Biochemist: The target is septation protein SpoVG from Rhodospirillales, possibly just one domain, and the design is an 82-residue minibinder.

Target: MDTASVTVTTVSIIHVKNAGKLRALADVEAVFDGVVMIIQGVQVRADGKSTEVSLPTYRAPDGSWRPAIILPDEIKEAISDTVIAAGLEAGILRVKEESLAEQCMKAEPDPR

Starting binder: NEEEKKKRRRRLRQRLSHKHKDVFFTMDVDLTKDANGLLVDLDVEIEGKPSKKRRRRLERIAMIILRRRVRRFLRKVKEEEQ

Co-folded model of the target and the binder:
């Protein structure tokens, strides 16, 4: 889908200590086309170079870990953004500021 | 016309919201890529009364998130052109 309209909100975020790369657990409210979902247990992993946000999983009877929820990529990206914003404001996450030159090399031409 | 036909509209609308200590931050990002270039429409709303320091931090966070959105958007446009 080339066009998506979704509102996502981090409703809680907790700092996880002593769990390796796992830094936070977040609960997210997603409103899509009037439908409200609460997605609990969104995971934030960071190692100083990258930050990864993962949707919750469950343990299947065969011992494997499986997704608890399956969402379109655009919704997953929106969730990632709101959770990262919340983590940054809470001081749980830190992001290295990029120079303007680096931004220009990674982004396409000027906004209009 | 052919120019309109060749405009590959890549439109992404996304609203980010988070609430922390009685301040509600909403960021609405509208990205469009066509033959003329990239259009970025950013609307940031901050409800509540944050301190000047907190407002600056929220604005910096908004820019970080915008850069992430633009980077992902342009990467997707590039992948589809291949």
């Amino acid at each position: 889908m080339d066009t998506a309209s979704v509102t996502v909100t981090t409703v809680s975020i907790i700092h996880v200590k002593n769990a390796g790369k796992l830094r936070a657990l977040a609960d997210v409210e997603a409103v899509f086309d009037g439908v409200v979902m609460i997605i609990q247990g969104v995971q934030v992993r960071a190692d100083g170079k990258s930050t990864e946000v993962s949707l919750p999983t469950y343990r299947a009877p065969d011992g494997s870990w499986r997704p608890a929820i399956i969402l379109p990529d655009e919704i997953k990206e929106a969730i990632s953004d709101t959770v990262i914003a919340a983590g940054l404001e809470a001081g749980i996450l830190r992001v290295k500021e990029e120079s303007l030159a680096e931004q220009c090399m990674k982004a396409e031409p000027d906004p209009r | 016309n052919e120019e309109e036909k060749k405009k590959r509209r890549r439109r992404l609308r996304q609203r980010l919201s988070h609430k922390h200590k009685d301040v509600f931050f909403t960021m609405d990002v509208d990205l469009t890529k066509d033959a003329n270039g990239l259009l970025v429409d950013l609307d940031v709303e901050i409800e509540g009364k944050p301190s000047k320091k907190r407002r600056r931090r929220l604005e910096r966070i908004a820019m970080i998130i915008l850069r992430r959105r633009v980077r992902r958007f342009l990467r997707k446009v590039k992948e589809e052109e291949q």

Where do they meet?

Structural biologist: Along a threonine-rich target strand, Val6 to Thr10, and a target helix bearing acidic Glu77, Asp81 and Glu89 around nonpolar Ala85 and Leu88. The binder's first strand pairs with that strand, and its second helix lies against that helix. Every complex here is modeled, and every binding outcome is predicted rather than measured.

Biochemist: With H20K, I61L and R67L, would the binder hold on more firmly?

Structural biologist: No, less firmly, the prediction says. Originally, binder His20 touches target Glu89, and Ile61 sits against target Ala85, Leu88 and Glu89; binder Arg67 has no steady partner. The mutant can't be placed reliably, so a poorer fit for leucine is only a guess.

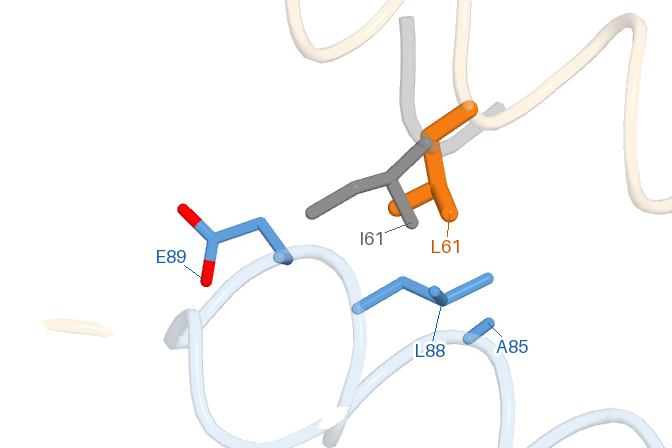
I61L beside target Ala85, Leu88 and Glu89, with the old side chain gray, the new orange and target residues blue. Here and below, any dashes link polar atoms that lie close in one sampled model; the discussion ignores those that don't recur across predictions.

Biochemist: What would you anticipate from R11F, K33I and R60P?

Structural biologist: A predicted decline. Binder Arg11 and Arg60 only graze the target, Lys33 makes no lasting contact, and the mutant's placement is uncertain. Contacts explain little, though proline may disrupt the second helix.

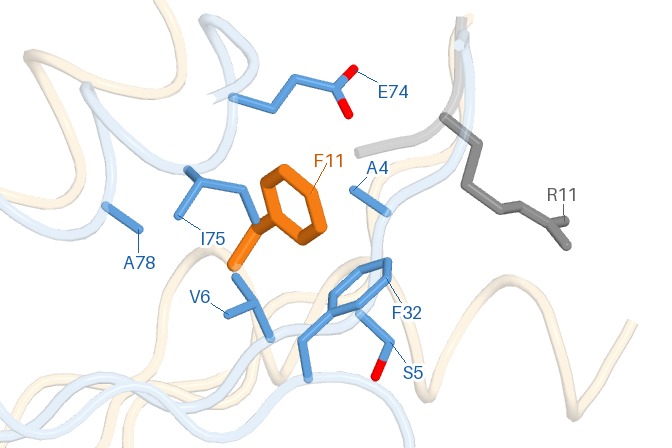
R11F overlaid on the earlier pose, near target Ala4, Ser5, Val6 and Phe32.

Biochemist: F24T, N36D and L39E: good idea or bad?

Structural biologist: Neither; modeled binding holds steady. Binder position 24 loses a faint touch on target Thr9, while 36 and 39 have no steady contact before or after. The starting design stays.

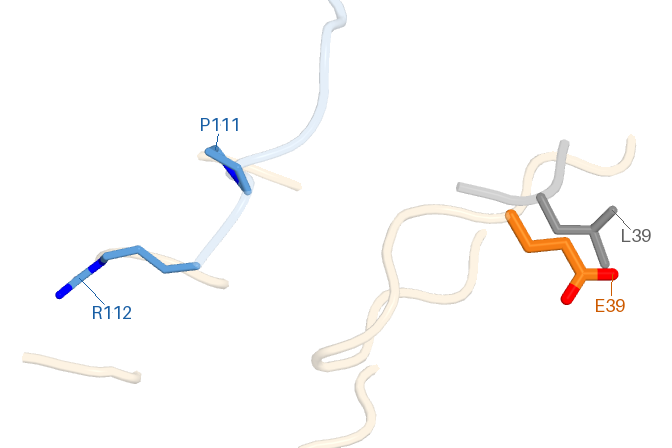
L39E with target Pro111 and Arg112.

Biochemist: Does H18F weaken the interaction?

Structural biologist: No, it is predicted to tighten. His18, on the binder's first strand, rests on target Ala85 and Ala86 and hydrogen-bonds to Glu89. Phenylalanine gives up that bond but lies against all three, plus target Thr10, and binder Phe24 settles onto target Thr9. A larger nonpolar ring probably covers the alanines better. This becomes the best design so far.

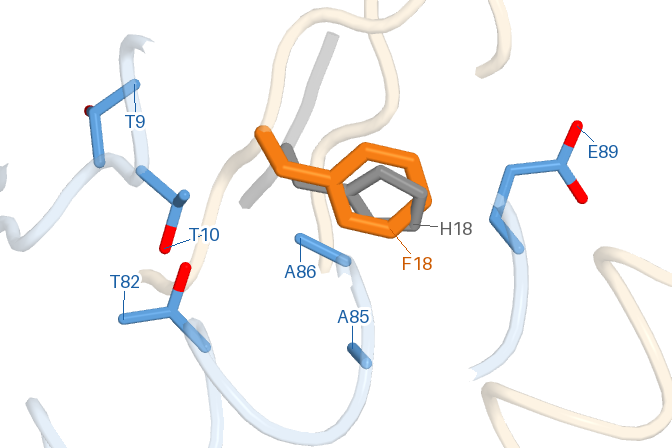
H18F among target Thr10, Ala85, Ala86 and Glu89.

Biochemist: Would adding R13Y, R54D and I65E give a firmer hold?

Structural biologist: No, a far looser one is expected. Binder Arg13 is peripheral, but Arg54 forms a salt bridge with target Glu89, and Ile65 covers target Asp81, Ile84 and Ala85. No dependable pose emerges; the acidic helix plausibly repels both new carboxylates.

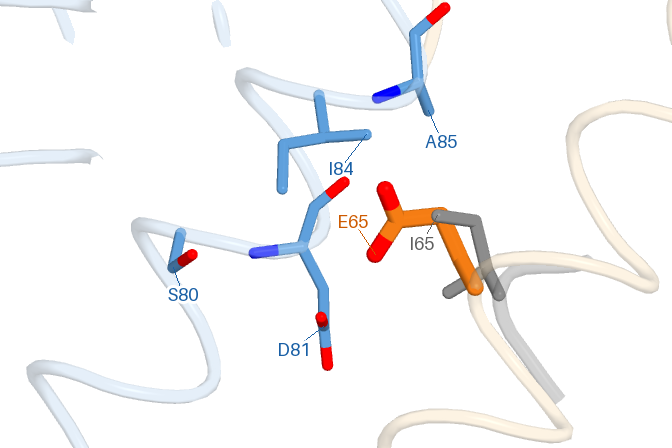
I65E overlaid on the earlier pose, beside target Asp81, Ile84 and Ala85.

Biochemist: What do you expect of L16R, N36M and I64V?

Structural biologist: A steep computed decline. Binder Leu16 touches target Ala78, Ile64 meets target Leu88 and Val95, and the binder's loop residue Asn36 has no regular partner. The new arrangement is unclear, but charging one nonpolar contact and shortening another could both cost packing.

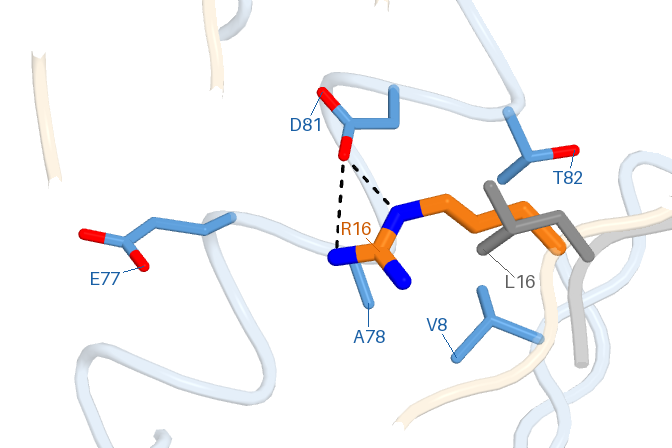
L16R near target Ala78, Asp81 and Thr82.

Biochemist: Are R13Y, S17Y and F24T a good idea?

Structural biologist: A bad one; predicted binding drops sharply. Binder Ser17 pairs backbones with target Val8 and Thr10 and, like binder Phe24, touches target Thr9. Tyrosine may be too bulky at 17, but without a trustworthy pose I can't separate that from the other edits.

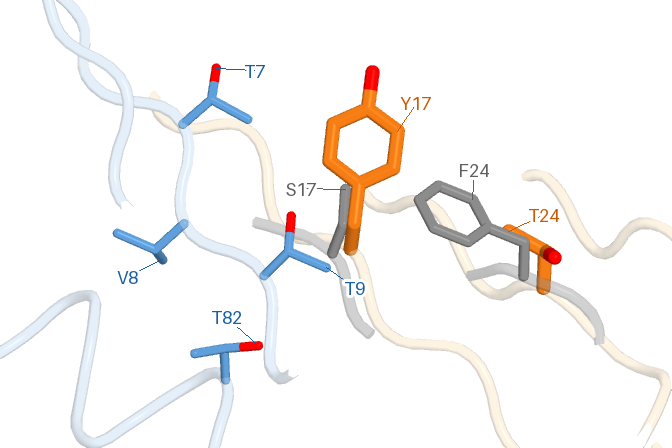
S17Y and F24T with target Thr7, Val8, Thr9 and Thr82.

Biochemist: Do Q14K, K19R and I61L weaken binding?

Structural biologist: Yes, greatly, in the model. Binder Gln14 touches target Val6, and Lys19 pairs backbones with target Thr10. The mutant has no reliable placement. Both mutants containing I61L fare badly, suggesting that isoleucine's branching suits the target helix, though neither isolates it.

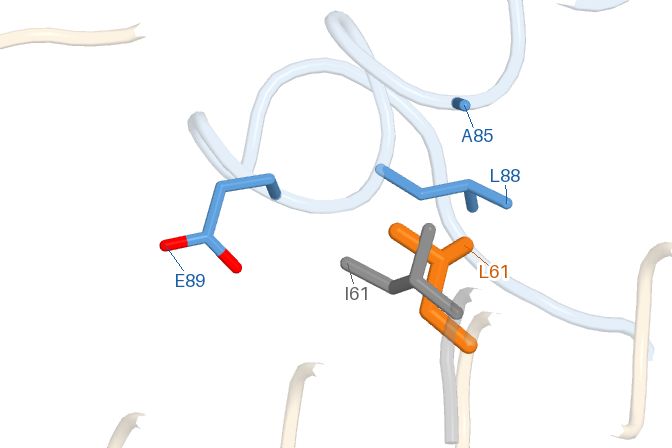
I61L against target Ala85, Leu88 and Glu89.

Biochemist: With R11H alone, would the binder grip more firmly?

Structural biologist: No, about as firmly as before, by prediction. Either side chain merely brushes the target's N-terminal end around Asp2, so little seems at stake. The edit isn't kept.

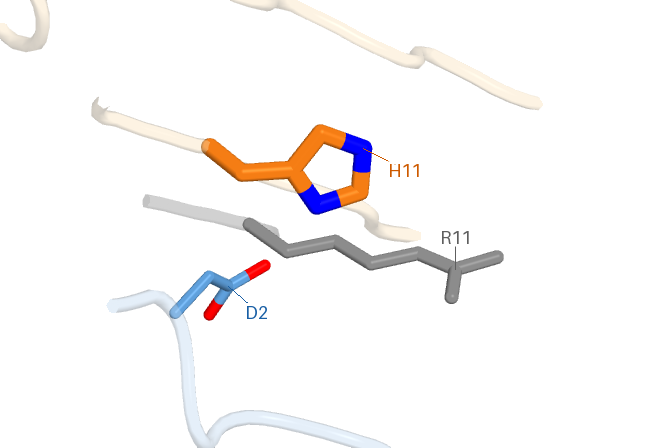
R11H near target Asp2.

Biochemist: What outcome follows from R11A, R15A and R68M?

Structural biologist: A modeled decline. Binder Ala15 keeps the backbone bonds to target Val6 and Val8 but loses arginine's packing against Thr7. Binder Met68 touches target Cys104, forfeiting a hydrogen bond to Ser80 and a salt bridge to Asp81. Binder Lys19 also unpairs from target Thr10. These losses probably outweigh the new contacts.

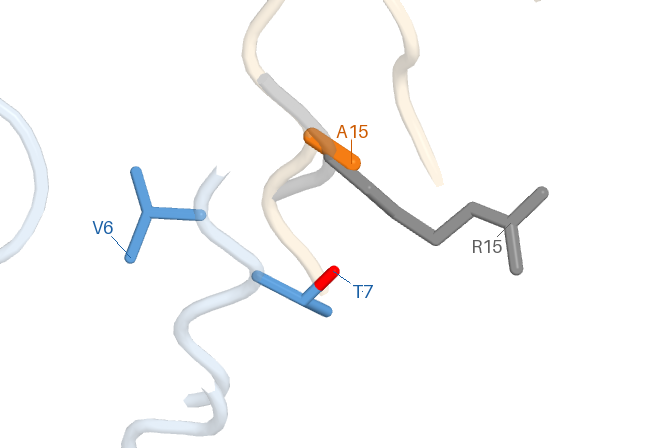
R15A beside target Val6 and Thr7.

Biochemist: F18N, I65Y and R69S: good or bad for binding?

Structural biologist: Bad; expected affinity falls a long way. The edits remove the binder's Phe18 ring, enlarge Ile65 and eliminate Arg69's salt bridges to target Glu77 and Asp81. The pose is unresolved, but I suspect spoiled packing around target Ala85.

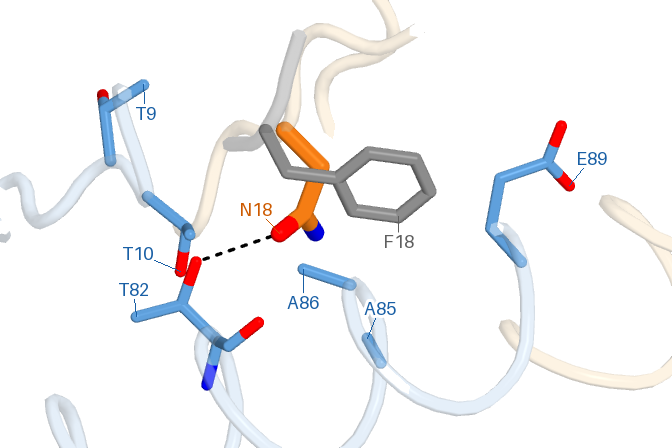
F18N among target Thr10, Ala85, Ala86 and Glu89.

Biochemist: Is the interaction weaker with R13I, I61M and I65Y?

Structural biologist: Yes, much weaker, as computed. Binder Arg13 only skims the target, whereas Ile61 and Ile65 both meet target Ala85. No convincing complex results. Perhaps this patch needs isoleucine's compact shape as well as its hydrophobicity.

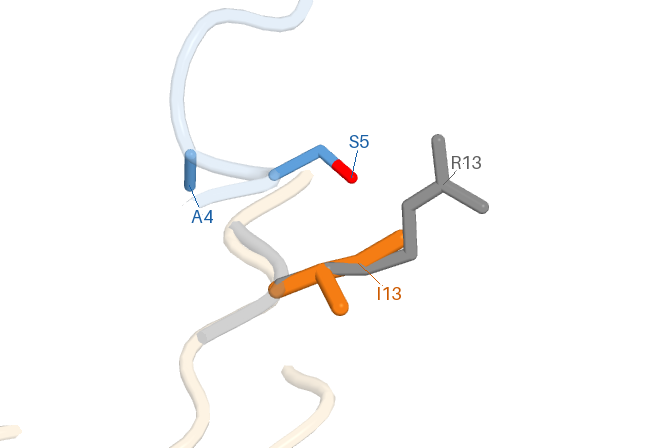
R13I overlaid on the earlier pose, near target Ala4 and Ser5.

Biochemist: Would K6R, H20R and R69I make the hold firmer?

Structural biologist: Yes, the predicted hold is firmer. Binder Arg20 forms a salt bridge with target Glu89, where histidine only packs, and still touches target Ala90. Binder Ile69 loses arginine's salt bridges but stays against target Asp81, which gains contacts with binder Gln14 and Leu16. Binder position 6 remains unengaged. The new charge pair may help, though it isn't isolated. This is now the best design so far.

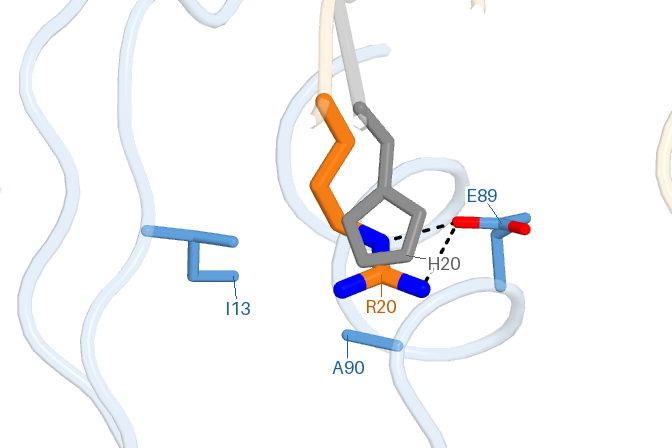
H20R with target Ile13, Glu89 and Ala90.

Biochemist: What would you anticipate with F18H, D28N and R54Q?

Structural biologist: A large predicted decline. The binder sits differently: positions 18 and 54, both previously on target Glu89, disengage, while binder Asn28 newly meets target Thr7 and Thr9. That fits the earlier preference for phenylalanine, and the lost salt bridge may add to the cost.

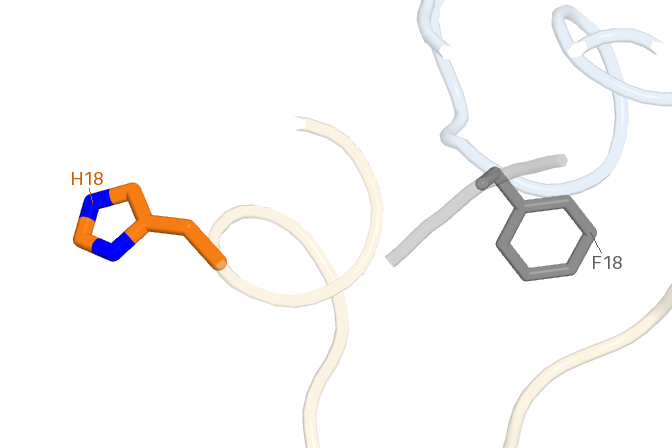
F18H with the old binder overlaid on the new pose and no target residue within drawing distance.

Biochemist: R15N, F24Y and I61E: a good move?

Structural biologist: No, computed binding drops steeply. Binder Asn15 keeps the backbone bond to target Val8 but loses Val6 and Thr7. Binder Tyr24 still touches target Thr9. Binder Glu61 retains target Leu88 but loses Ala85 and Glu89, plausibly through charge repulsion.

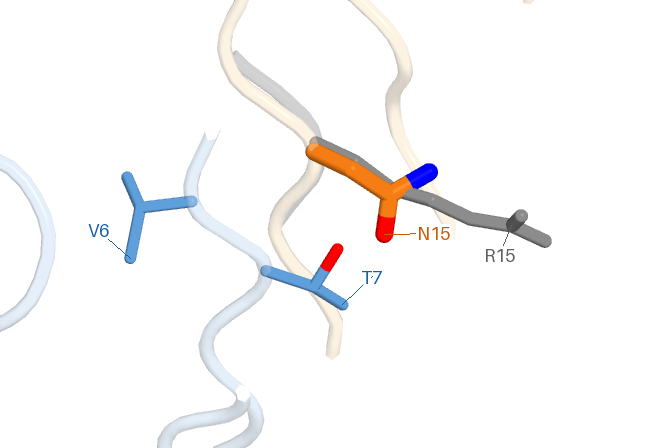
R15N beside target Val6 and Thr7.

Biochemist: Do Q14V, F24T and L39D weaken the interaction?

Structural biologist: No, it tightens in the prediction, so these edits are kept. Binder Val14 loses glutamine's hydrogen bond to target Asp81 and only grazes target Val6 and Ala78. Binder Thr24 leaves target Thr9, and binder position 39 still has no steady partner. Meanwhile, binder Leu16 gains target Ala78, and binder Lys19 gains target Thr9. The strand may seat better, but the contacts don't clearly explain the gain.

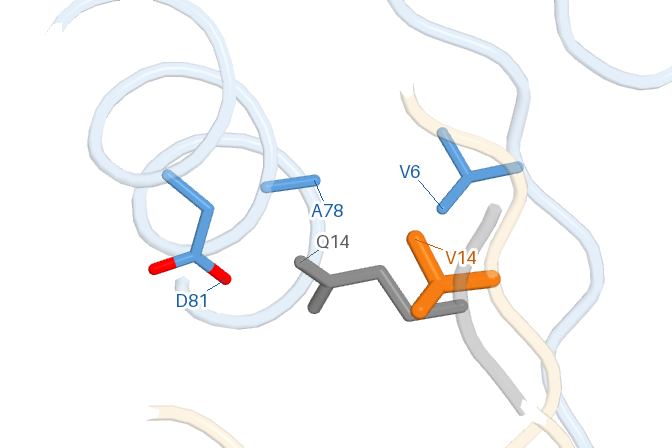
Q14V near target Val6, Ala78 and Asp81.

Biochemist: Which design is best overall?

Structural biologist: That one, carrying K6R, Q14V, H18F, H20R, F24T, L39D and R69I. Its interface is confidently modeled, and it is predicted to bind far better than the start.

Its sequence: NEEEKRKRRRRLRVRLSFKRKDVTFTMDVDLTKDANGLDVDLDVEIEGKPSKKRRRRLERIAMIILRRIVRRFLRKVKEEEQ

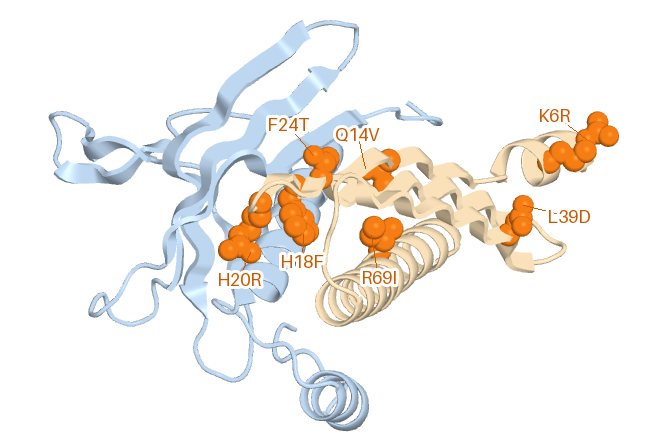
The final complex, with the target pale blue, the binder pale orange and side chains changed from the start as orange spheres.

Biochemist: So what does this target want from a binder?

Structural biologist: The predictions favor a binder strand whose positions 15, 17 and 19 pair backbones with target Val6, Val8 and Thr10. They favor nonpolar cover for the target helix from binder Leu16, Ile61, Ile65 and Phe18, the only improvement traced to a single edit. Around that, they favor positive charges: binder Arg20 and Arg54 at target Glu89, and binder Arg68, Arg72 and Lys76 across target Asp81 and Glu77, although binder position 69 can be nonpolar.

The cautions come from combined edits, so they are less certain. In the binder, avoid acids at 54, 61 or 65, reshaping the isoleucines at 61 and 65, bulk at 17, polar residues at 18, and proline in the contacting helix.